Interviewer: The target is Na(+)/H(+) antiporter subunit E from Marinilabiliaceae: MFWDTIKNTLTVKTIKRMYYLLVLFFYFCYKIIESGWIVALLVLKGSRGEQGGFFEYTPMVHKSWQLVVLFNMISMTPGSLSVDIKEEGDVIQVHLLRISDKEDFLAVTAKIERLLIKAL

The starting minibinder is: DRFYRERRKYGKPALDARAEFLSEEFSQEDKSKAFRAPLKHTIAHLITAIVFTIGLFIALIKGSEEEILKAGETAMGVHESLNKALIKELQ

Designer: Every structure and effect on binding described here is computed rather than measured.

Interviewer: In the first trial, does changing binder Thr48 to Trp raise, lower or preserve binding?

Designer: It is predicted to preserve it. Threonine in helix 2 already rests against target Met76. Tryptophan also reaches target Ser75, with no clear benefit, so the start remains the working design.

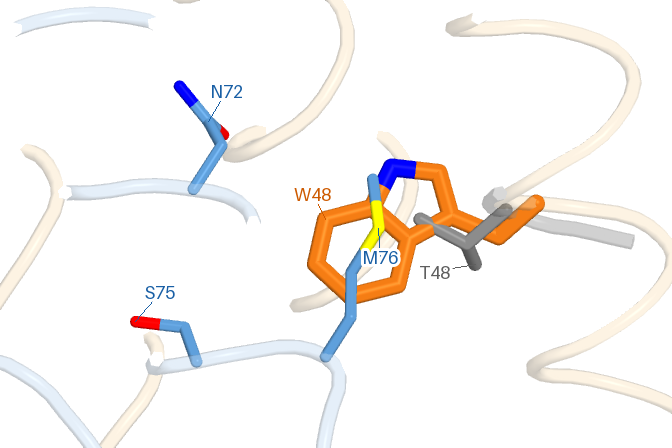
Binder Thr48 to Trp, with the old side chain gray, the new one orange, and target Asn72, Ser75 and Met76 blue. Here and below, any dashes link polar atoms that lie close in one sampled model; only those that persist from model to model count as bonds in the text.

Interviewer: Does binder Gly72 to Asn compromise recognition?

Designer: No, predicted recognition is about the same. Glycine in helix 3 only grazes target Asn72, whereas asparagine hydrogen-bonds to it and meets target Val68. Binder Arg7 loses some packing, which may offset that. The substitution is not kept.

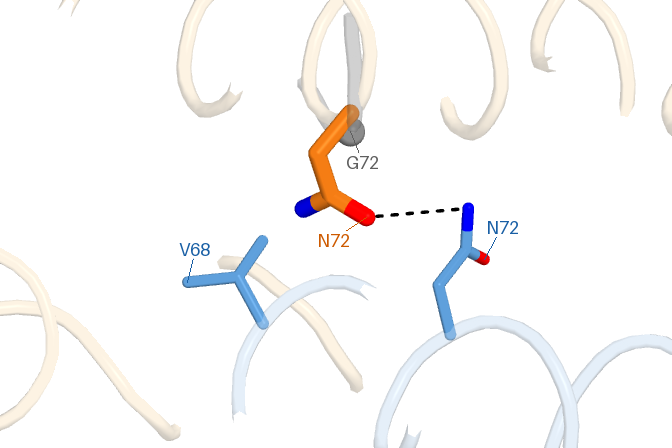
Binder Gly72 to Asn beside target Val68 and Asn72.

Interviewer: Suppose the binder takes Arg18 to Leu and Gly72 to Ser. Is that an upgrade?

Designer: No, a predicted downgrade, with no reliable placement of the binder. Arg18 in helix 1 hydrogen-bonds to the backbone of target Gly79 and Ser80, which leucine's side chain cannot do. That is a plausible cause, though the serine may contribute.

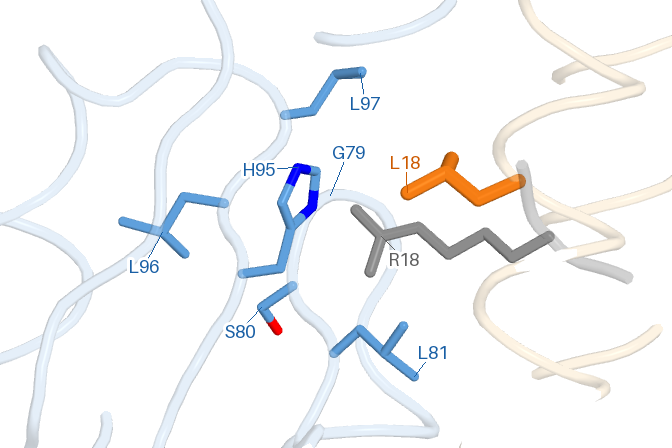
Binder Arg18 to Leu near target Gly79, Ser80 and Leu81.

Interviewer: Imagine a binder differing only by Leu15 to Asn and Thr53 to Phe. How does its affinity compare?

Designer: Its predicted affinity is far higher, and it becomes the working design. In helix 2, threonine touches target Phe25, while phenylalanine also engages Leu21, Leu24 and Met73. In helix 1, Asn15 keeps target Leu81 but gives up Val83. Filling the hydrophobic patch seems the likelier explanation, although neither substitution is tested alone.

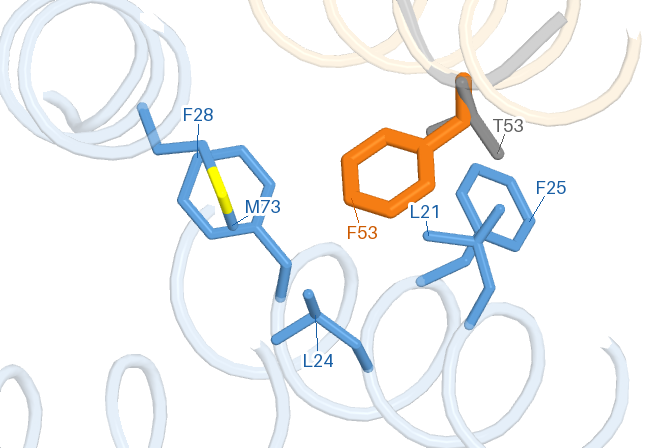
Binder Thr53 to Phe among target Leu21, Leu24, Phe25 and Met73.

Interviewer: Do binder Asp1 to Asn and Met76 to His raise, lower or preserve binding?

Designer: They lower predicted binding. The binder's first residue loses its hydrogen bond to target Ser64. In helix 3, binder Met76 lies against the target's own Met76, while the more polar histidine finds no stable partner. Either loss could matter.

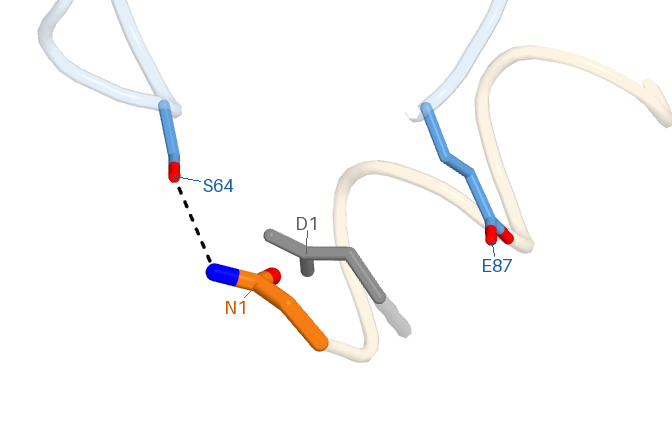
Binder Asp1 to Asn near target Ser64 and Glu87.

Interviewer: Do binder His45 to Val and Phe52 to Val compromise recognition?

Designer: Yes, severely in the prediction, and the bound arrangement is uncertain. In helix 2, His45 hydrogen-bonds to the backbone of target Met76 and touches Pro78, while Phe52 covers target Val69, Asn72 and Met76. Valine cannot make that bond and is probably too short to replace the rings.

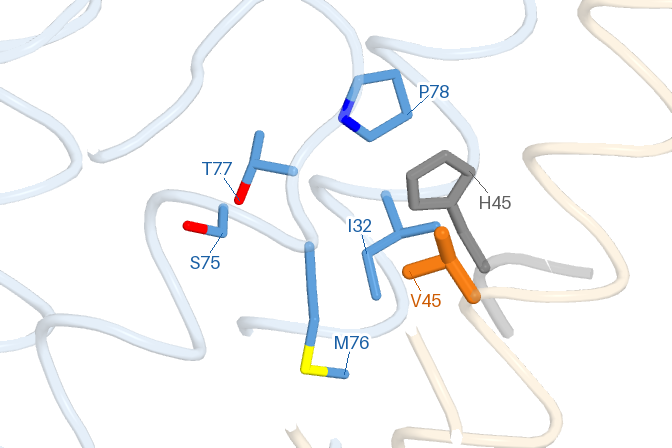
Binder His45 to Val beside target Met76, Thr77 and Pro78.

Interviewer: Would binder Leu56 to Phe with Ile61 to Tyr be an upgrade?

Designer: No, a large predicted downgrade, without a trustworthy model of the complex. Both sit in helix 2, where Leu56 fits against target Leu21 and Val69 and Ile61 has no consistent contact. Bulkier rings may crowd the interface, but that is conjecture.

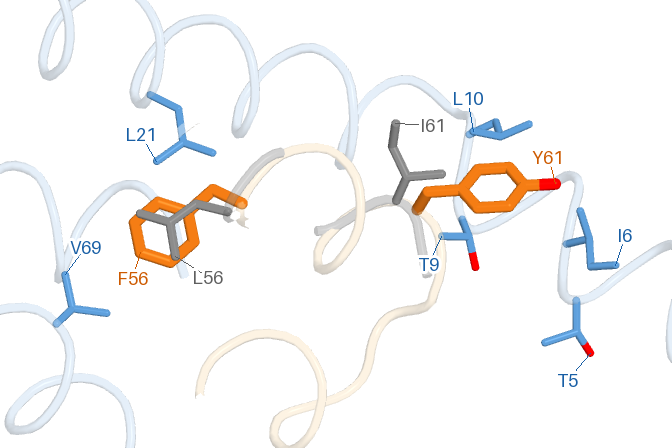
Binder Leu56 to Phe and Ile61 to Tyr, with target Ile6, Leu10, Leu21 and Val69.

Interviewer: Picture the working design with Phe53 to Met and Leu60 to Tyr. How does affinity compare?

Designer: It is predicted to be far lower, again with no dependable placement. Methionine removes the ring from the patch around target Phe25, and tyrosine adds bulk where Leu60 meets target Arg17 and Met18. Either could spoil the fit of helix 2.

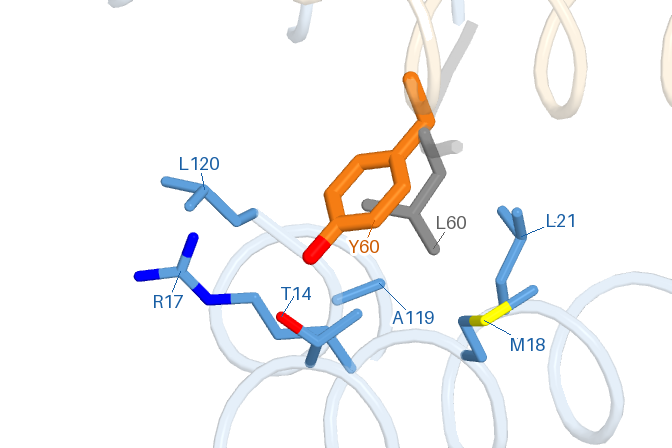
Binder Leu60 to Tyr near target Arg17, Met18 and Leu21.

Interviewer: What do binder Phe26 to Leu and Ile68 to Leu do to binding?

Designer: They lower it in the model. Phe26 in helix 1 spans target Leu42, Val43 and Ser47, while leucine reaches only Val43. In helix 3, Leu68 keeps target Trp65 and adds Val69. The lost aromatic coverage may outweigh that addition.

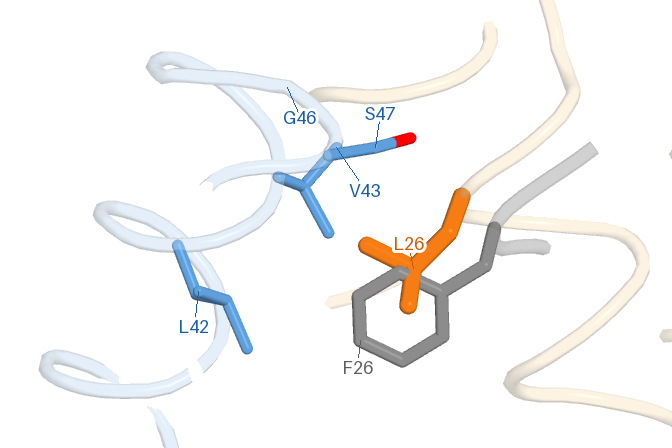
Binder Phe26 to Leu beside target Leu42, Val43 and Ser47.

Interviewer: Does binder Ala49 to Tyr compromise recognition?

Designer: Yes, predicted recognition suffers. Alanine in helix 2 sits against target Phe28. Tyrosine extends to target Cys29, Ile32, Met73 and Met76 and hydrogen-bonds to the backbone of Leu24 and Phe25. These gains don't explain the result; perhaps the ring strains a closely packed site.

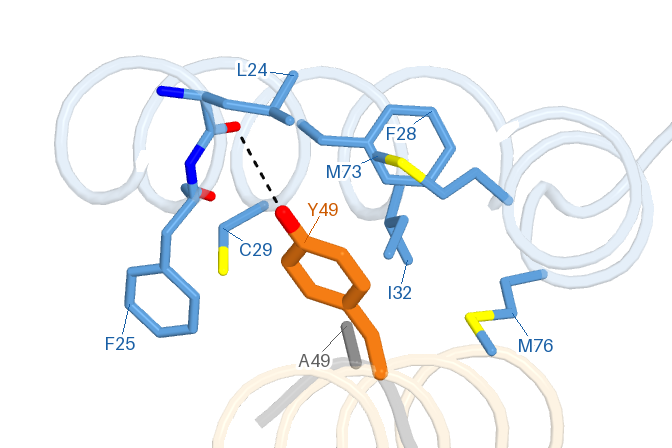
Binder Ala49 to Tyr among target Leu24, Phe25, Phe28 and Met73.

Interviewer: Suppose we change binder Arg18 to Lys. Is that an upgrade?

Designer: Yes, a predicted upgrade, and it joins the working design. Lysine keeps the hydrogen bonds arginine now makes to the backbone of target Ser75, Thr77 and Ser80, and adds packing against Leu81. Nearby, binder Asn15 gains bonds to target Ser75 and Ser82, although binder His45 loses its backbone bond. The compact charged tip may fit better among the backbone oxygens.

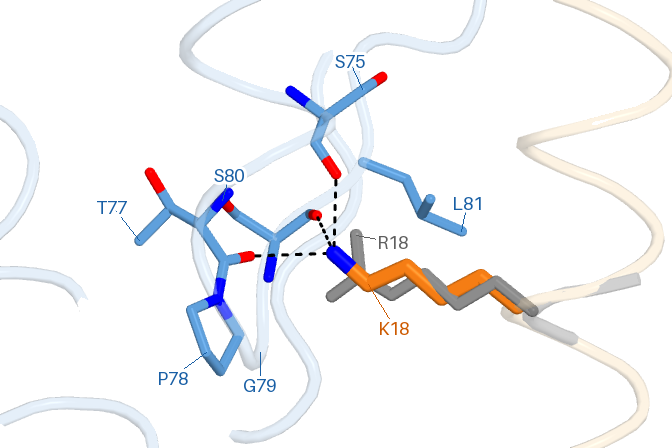
Binder Arg18 to Lys with target Ser75, Thr77, Ser80 and Leu81.

Interviewer: Imagine that binder with Phe3 to Gln and Phe35 to Tyr. Where does its affinity stand?

Designer: Far lower, by prediction. Phe3 in helix 1 lies against target Ser64, Trp65 and Val68, where glutamine makes no lasting contact. Phe35 in helix 2 meets target Trp37, Ala40 and Leu44, while tyrosine merely brushes Leu44. Added polarity probably suits these mostly nonpolar surfaces poorly.

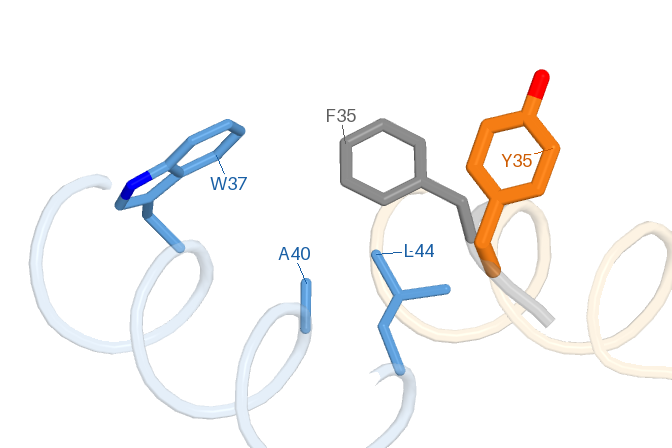
Binder Phe35 to Tyr near target Trp37, Ala40 and Leu44.

Interviewer: Does binding rise, fall or hold with binder Asp1 to Asn and Leu56 to Val?

Designer: It is expected to fall. Asn1 again loses the hydrogen bond to target Ser64, and the shorter valine keeps target Leu21 but misses Val69. This trial cannot separate the two effects.

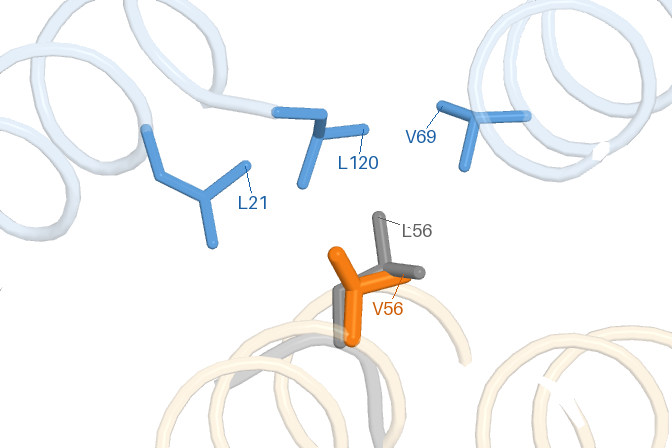
Binder Leu56 to Val with target Leu21, Val69 and Leu120.

Interviewer: Do binder Lys31 to Asp and Thr48 to Phe, both in helix 2, compromise recognition?

Designer: Yes, computed recognition drops sharply. Lys31 donates a hydrogen bond to the backbone of target Val43, which aspartate cannot replace. Phe48 contacts target Met76, as threonine does. Tryptophan's neutral result at 48 points toward the aspartate, though that comes from the starting design.

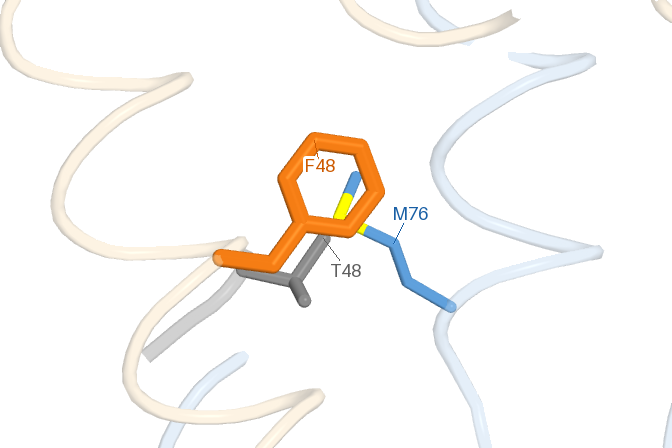
Binder Thr48 to Phe beside target Met76.

Interviewer: Suppose the binder takes Tyr4 to Lys and Glu25 to Leu. An upgrade?

Designer: Yes, a predicted upgrade, and both helix 1 substitutions are carried forward. Lysine gives up some of tyrosine's packing but keeps target Ile85, meets Glu87 and forms a salt bridge with Asp90. Leu25 touches target Val43, as glutamate does. A positive charge near acids and a nonpolar group against valine could each help.

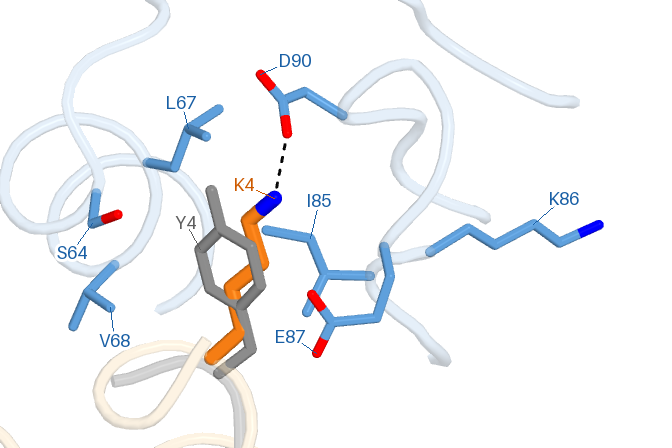
Binder Tyr4 to Lys near target Ile85, Glu87 and Asp90.

Interviewer: How does affinity compare if the only further binder changes are Arg8 to Pro and Tyr10 to Ile?

Designer: Modelled affinity is lower. Proline forfeits arginine's salt bridges to target Asp84 and Glu87 and its bond to the Ile85 backbone, and may distort helix 1. Isoleucine loses tyrosine's hydrogen bond to target Asn72.

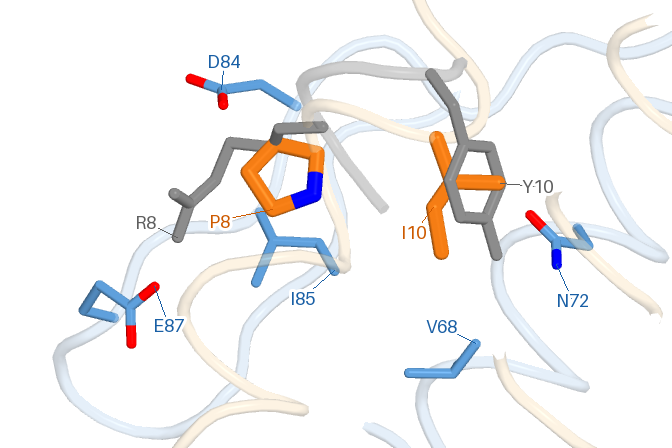
Binder Arg8 to Pro and Tyr10 to Ile, with target Asn72, Asp84, Ile85 and Glu87.

Interviewer: Do binder Ala34 to Leu and Gly72 to Tyr raise, lower or preserve binding?

Designer: They lower predicted binding. Both original residues scarcely reach the target. Leu34 in helix 2 now presses on target Val43, and Tyr72 on target Val68 and Asn72, but binder Lys4 loses its salt bridge. The added bulk may shift the binder.

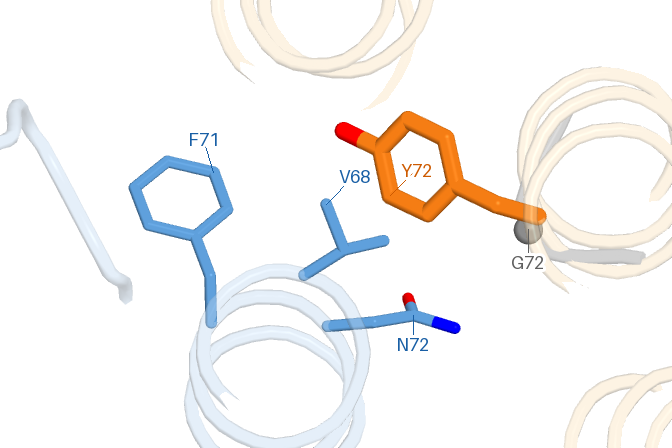
Binder Gly72 to Tyr beside target Val68, Phe71 and Asn72.

Interviewer: Which variant ranks highest overall?

Designer: The binder carrying Tyr4 to Lys, Leu15 to Asn, Arg18 to Lys, Glu25 to Leu and Thr53 to Phe. Its predicted binding is far better than the start's, and its interface is confidently modelled. Its sequence is: DRFKRERRKYGKPANDAKAEFLSELFSQEDKSKAFRAPLKHTIAHLITAIVFFIGLFIALIKGSEEEILKAGETAMGVHESLNKALIKELQ

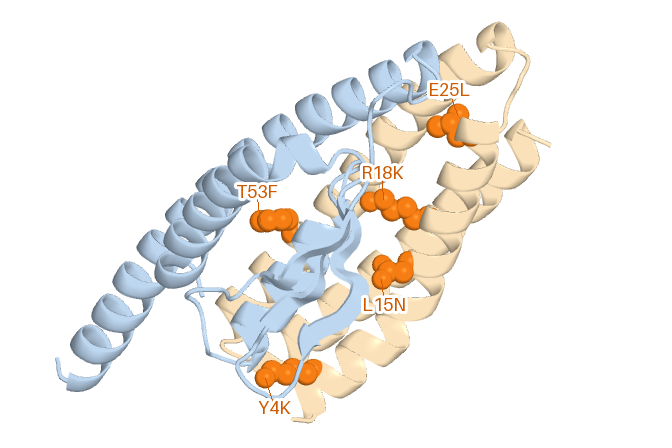
The final complex, with the target pale blue, the binder pale orange and side chains that differ from the start as orange spheres.

Interviewer: What does this target want from a binder?

Designer: The predictions favor a fitted, largely hydrophobic face on binder helix 2. That means phenylalanine at 53 against target Leu21, Leu24, Phe25 and Met73, a small residue at 49, leucines at 56 and 60, and the rings of His45 and Phe52. On binder helix 1, they favor nonpolar Phe3, Leu25 and Phe26.

They also favor positive binder residues at 4 and 8, facing target Asp84, Glu87 and Asp90, and lysine at 18 to bond with the target backbone. Binder Asp1, Arg7, Tyr10 and Asn15 supply further hydrogen bonds. Much of this rests on paired substitutions or contacts alone, so the preferences at 18 and 49 are the clearest.

The predictions discourage shrinking the packed side chains or making the Phe3 and Phe35 pair more polar, and suggest avoiding aspartate at binder position 31 and proline at 8. Extra contact alone is not enough: larger residues at 48, 49 and 72 can touch more of the target, yet none of those variants improves predicted binding.